The target is FJR47_04130, a UPF0235 family protein from Sulfurimonas, and the sequence here may be just one domain of it. The site spans several strands, neighbouring loops and a short helix near the N-terminus.

Target: MKARDLECIFYEWDRDVLVLNILGTPAAKRDVIGKVRGNQLKVSVKAQPEGGRATDYMVSFLAKEFGVSASNIEVVYGRESIHKQLRIKAPKKLPKVIEYK

Starting nanobody: QVQLVESGGGSVQAGGSLRLSCAASGYTYSILRMGWFRQAPGKEREGVAALYTDNGRSYYADSVKGRFTVSLDNAKNTVYLQMNSLKPEDTALYYCAARGRRAPLLPGEEGYGYWGQGTQVTVSA

Every structure and binding effect described here is computed, not measured. Numbering runs sequentially along each chain, not by an antibody scheme. All mutations are in the binder, and target residues are labelled as such.

Round 1 pairs D54E in CDR2 with R102H in CDR3, which is expected to weaken binding greatly. D54 forms a salt bridge with target R15, and R102 forms one with target E74. Glutamate keeps the charge but reaches further, while histidine is shorter than arginine and mostly neutral. The variant has no reliable pose, so the cause is unresolved, and the starting design remains the running best.

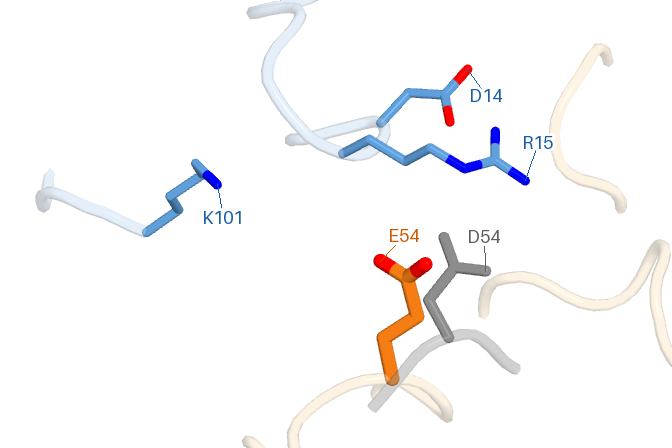
D54E beside target D14, R15 and K101, with the old side chain gray, the new one orange and target residues blue. Each close-up shows one of several predicted models, with close polar atoms joined by dashes; a bond that most other predictions lack is treated as absent in the text.

In round 2, L32G, D54Y, R102K and A103D appear to compromise predicted binding. L32, in CDR1, rests against target E12 and D14, whereas glycine only grazes the surface. Y54 lies against target E12 and W13, K102 meets target V76, and D103 makes a backbone hydrogen bond to target Q85. Meanwhile, Y52 loses its hydrogen bond to target E12, and R101 swaps its salt bridge from target D14 to E74. The new contacts apparently fail to repay the losses, and the set is dropped.

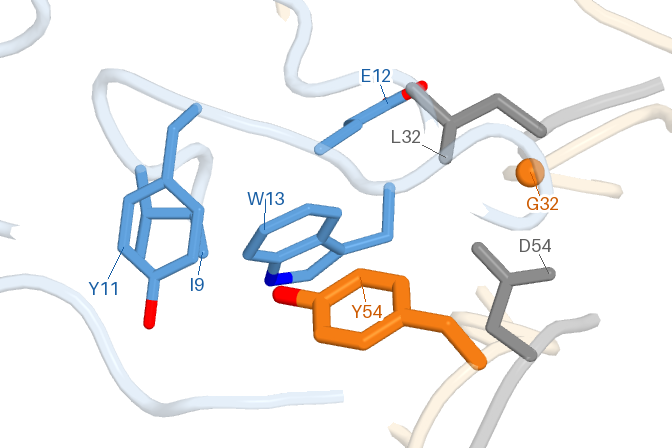
D54Y and L32G near target Y11, E12 and W13, with the old binder laid onto the new pose.

If round 3's Y29S and P104H were made, predicted binding would probably improve. Y29 only brushes target R15, and serine makes no lasting contact. P104 skims target Q85, but histidine settles against target Y77, and L105 gains a backbone hydrogen bond to target Q85. Contact between the two rings may help, though neither mutation is tested alone. Both enter the running best.

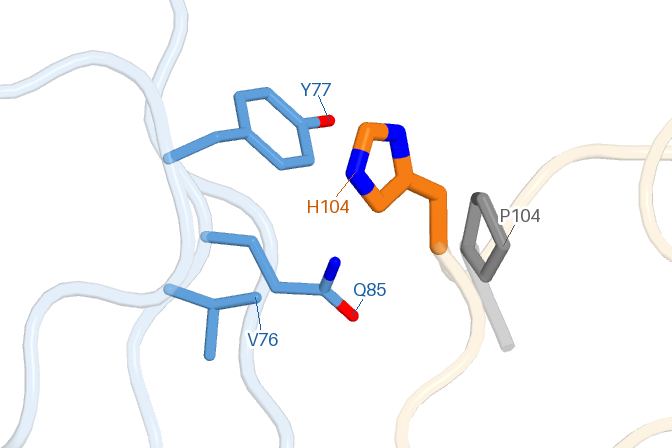
P104H with target V76, Y77 and Q85.

Round 4 combines R33K, R99Y, R102H and P107Y, and is expected to weaken binding sharply. In the running best, the three arginines form salt bridges with target E7, E12 and E74 respectively, while P107 is hardly engaged. Only the lysine keeps a full positive charge, so lost charge pairing is a plausible cause. No dependable pose emerges to check this, and the set is discarded.

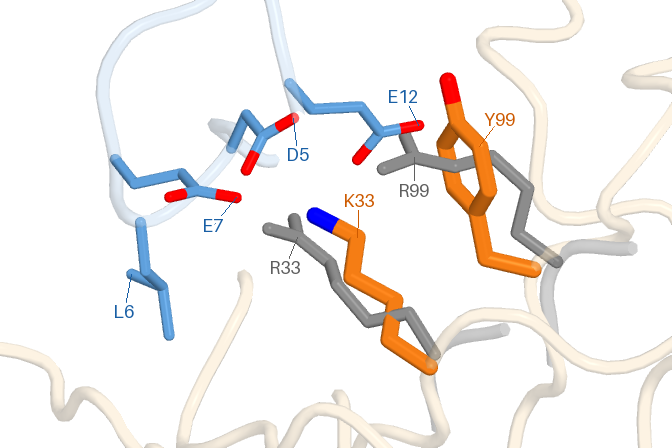
R33K and R99Y near target E7 and E12, with the variant laid onto the earlier design's pose.

Round 5's A50M, Y52R, R57D and Y59F appear to compromise modelled binding severely. In this stretch of CDR2, Y52 hydrogen-bonds to target E12, Y59 leans on target L6, A50 grazes that leucine, and R57 sits by the like-charged target K101. Aspartate at 57 should relieve repulsion, but any benefit is hidden in a variant that finds no convincing pose. None of the four is kept.

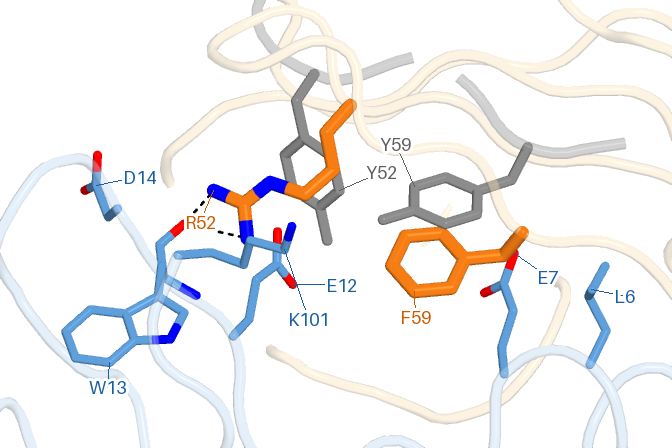
Y52R and Y59F with target L6, E7, E12 and W13.

With N55D, R57Q, R102Y and H104P in round 6, predicted binding would probably be stronger. N55 has no stable partner, but D55 forms a salt bridge with target K101, and Q57 removes the positive charge beside that lysine. R102 pairs with target E74 at the price of sitting near the positive target R87. Y102 hydrogen-bonds to both and lies against them and target V76, so a neutral, polar ring seems to suit this patch of mixed charge. Restoring P104 gives up most of the contact with target Y77. The pose also shifts, and L105 moves a backbone hydrogen bond from target Q85 to N39. All four mutations join the running best and share the credit.

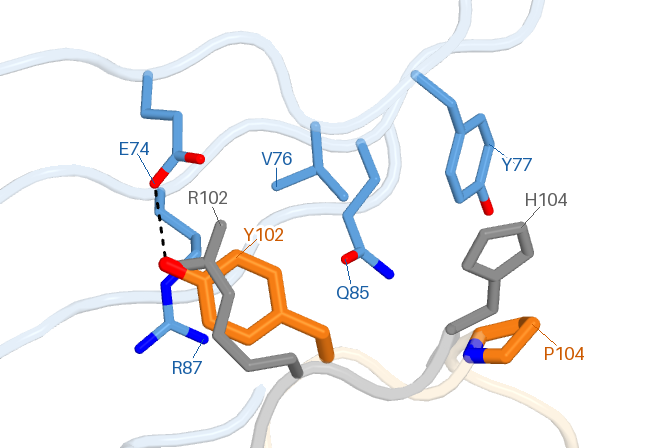
R102Y and H104P with target E74, V76, Y77, Q85 and R87.

Round 7 brings R101Y and A103V, expected to weaken binding substantially. Binder R101 forms a salt bridge with target D14 and a backbone hydrogen bond to target R87, while the backbone of A103 bonds to target Q85. Tyrosine removes the charge, and branched valine may strain the loop. No trustworthy pose is found, and both are dropped.

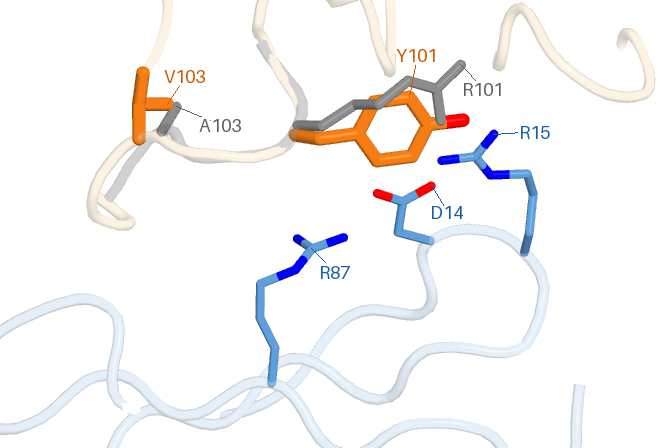
R101Y and A103V near target D14, R15 and R87, with the variant laid onto the earlier design's pose.

In round 8, D54L and L106I appear to cut predicted binding drastically. D54 now rests against target R15, close to the like-charged target D14, and L106 just reaches target N39. Leucine at 54 would remove that repulsion but put a nonpolar group among charges. With no settled pose, the contacts cannot explain so large a loss. The running best stands.

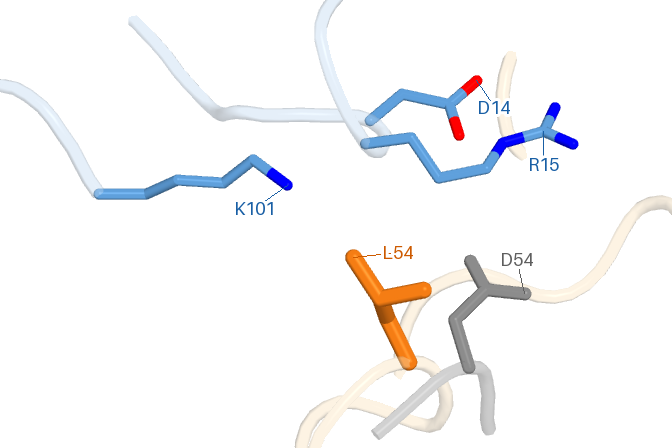
D54L with target D14, R15 and K101.

If round 9's Y59D and P107K were made, predicted binding would probably be much poorer. Y59 now lies against target K2 and hydrogen-bonds to target R4, while P107 skims target L6 and E7. The new charges look complementary, yet the variant has no reliable pose. Losing the ring's surface or the proline's rigidity may matter more, and neither mutation is kept.

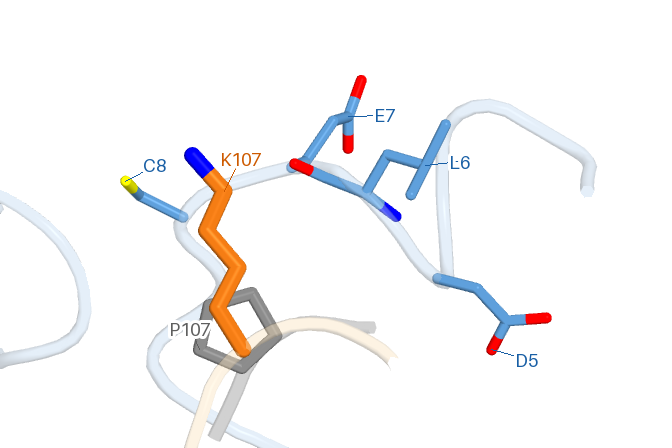
P107K near target D5, L6, E7 and C8, with the variant laid onto the earlier design's pose.

Round 10, A50R with R99Y, is expected to weaken binding markedly. A50 lightly touches target M1 and D5, and arginine adds considerable bulk there. Tyrosine cannot reproduce the salt bridge from R99 to target E12. As in round 4, a variant lacking that arginine finds no firm pose, which suggests the bridge matters without proving it. Both are discarded.

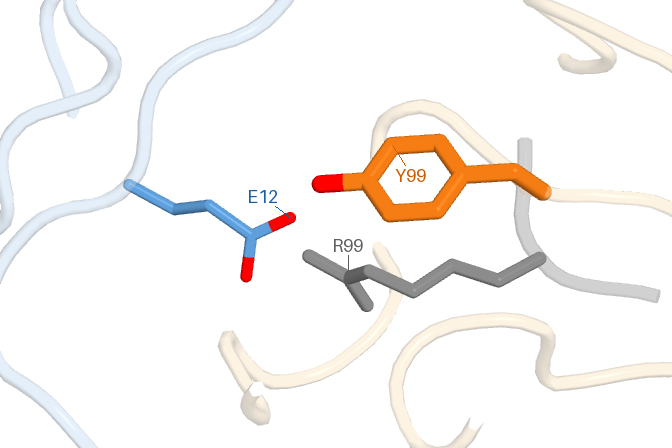
R99Y with target E12.

Round 11's L32H and Y52K appear to compromise computed binding heavily. H32 hydrogen-bonds to target E12 and keeps contact with target D14. K52 gives up the tyrosine's hold on target E12 and bonds to the backbone of target W13, but sits near the positive target K101. The pose shifts, and R33 loses a salt bridge to target D5. Repulsion and lost packing may outweigh the new hydrogen bonds, and the pair is dropped.

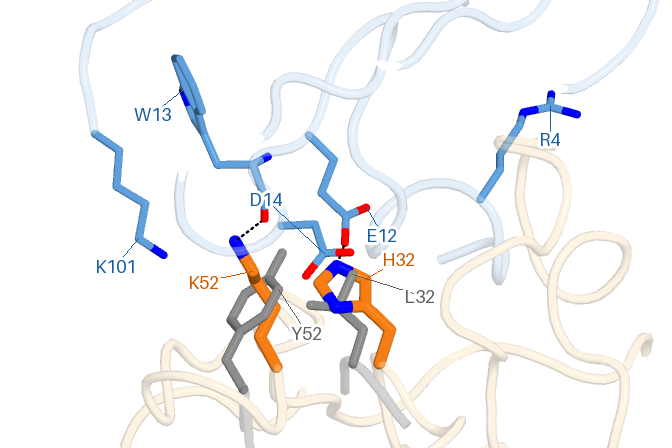
Y52K and L32H with target E12, W13, D14 and K101.

With L32R and Y102R in round 12, predicted binding would probably be far weaker. R32 gains a salt bridge to target D14 and a hydrogen bond to the backbone of target W13, but no longer covers target E12. R102 bridges to target E74, again beside target R87, and loses the tyrosine's broad packing. The pose moves, and R101 stops packing against target D14. Added salt bridges need not make a better design, and neither mutation is carried forward.

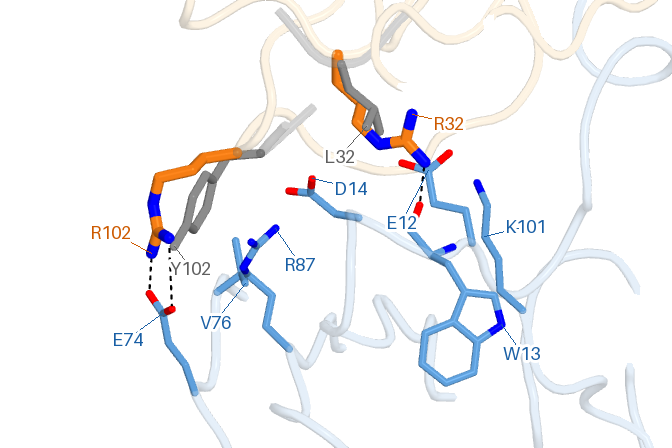
Y102R and L32R with target E12, W13, D14, E74, V76 and R87.

Round 13 pairs L32F with G108S, which is expected to weaken binding greatly. Phenylalanine is nonpolar like leucine, but may fit poorly over target E12 and D14. G108 hardly meets target D5 and L6, though its flexibility could matter to the shape of CDR3. The pose is too uncertain to tell, and the running best is unchanged.

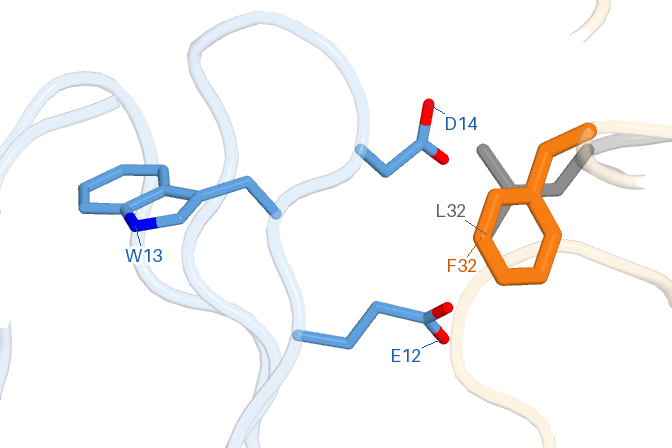
L32F near target E12, W13 and D14, with the variant laid onto the earlier design's pose.

In round 14, R101E and P107R appear to compromise predicted binding severely. Glutamate at binder position 101 might attract target R15, but it would repel target D14, the arginine's salt-bridge partner. Arginine at 107 replaces a lightly engaged proline that may hold the loop in shape. No credible pose results, and both are set aside.

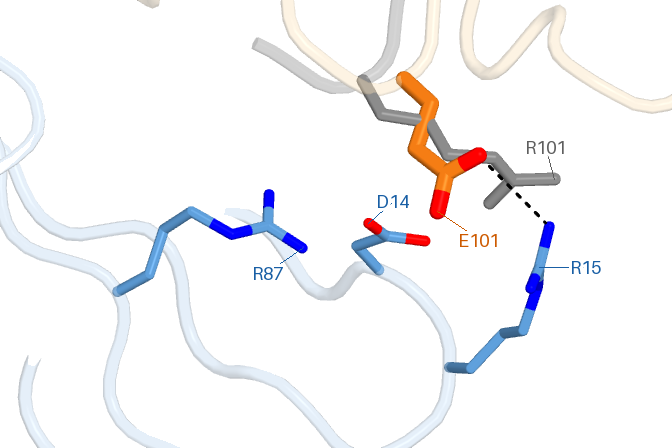
R101E with target D14, R15 and R87.

If round 15's Y59T and L105H were made, predicted binding would probably fall steeply. L105 nestles against target Y11, E12, V19, L20 and N21, with backbone hydrogen bonds to target N21 and N39. Polar histidine may suit this partly hydrophobic surface poorly, and threonine is much shorter than the tyrosine reaching target K2 and R4. The variant has no dependable pose and is dropped.

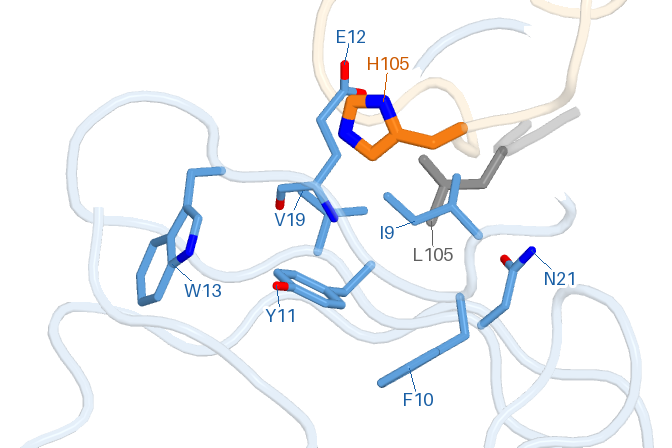
L105H near target Y11, E12, V19 and N21, with the variant laid onto the earlier design's pose.

Round 16 makes D55E and E110K, which are expected to improve binding. E55 keeps the salt bridge with target K101, and position 110 has no lasting target contact before or after. R99 gains packing against target E12, while Y59 leaves target K2. Glutamate's longer reach or the change in overall charge may help, but the contacts do not clearly explain the gain. Both are kept.

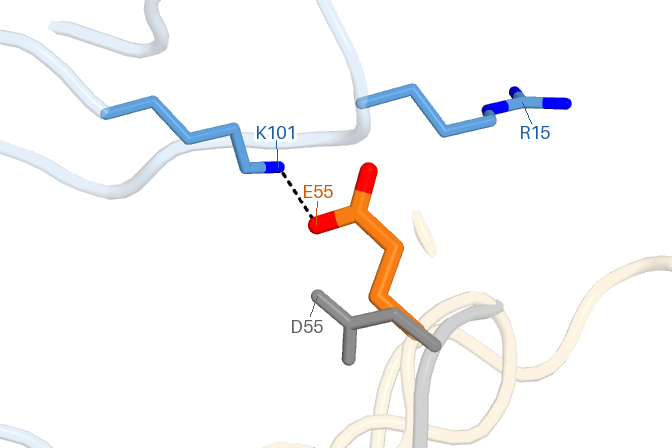
D55E with target R15 and K101.

This design is the overall best, with a confidently modelled interface and far better predicted binding than the start. It carries Y29S, N55E, R57Q, R102Y and E110K.

Final nanobody: QVQLVESGGGSVQAGGSLRLSCAASGYTSSILRMGWFRQAPGKEREGVAALYTDEGQSYYADSVKGRFTVSLDNAKNTVYLQMNSLKPEDTALYYCAARGRYAPLLPGEKGYGYWGQGTQVTVSA

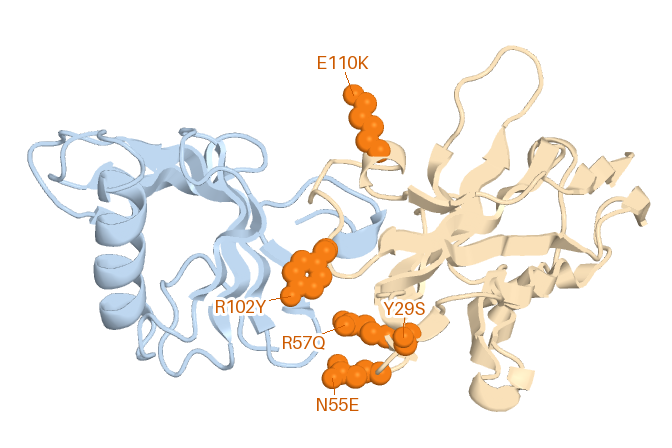
The whole final complex, with the target pale blue, the binder pale orange and side chains that differ from the start as orange spheres.

The predictions favor a binder that surrounds target E12 and D14, with arginines at 33, 99 and 101 for salt bridges, tyrosine at 52 for a hydrogen bond, and leucine at 32 for packing. They favor leucine at 105 against target Y11 and N21, and tyrosine at 102 across target E74, V76 and R87. Near target K101, an acid at 55 and a neutral residue at 57 are preferred. D54, Y59, A103 and P107 supply further contacts and are best retained.

The predictions disfavor positive charge beside target K101 or R87, smaller, bulkier or polar replacements for L32, and removal of R99 or R101. Since every round changes several residues at once, each single-position preference remains an inference.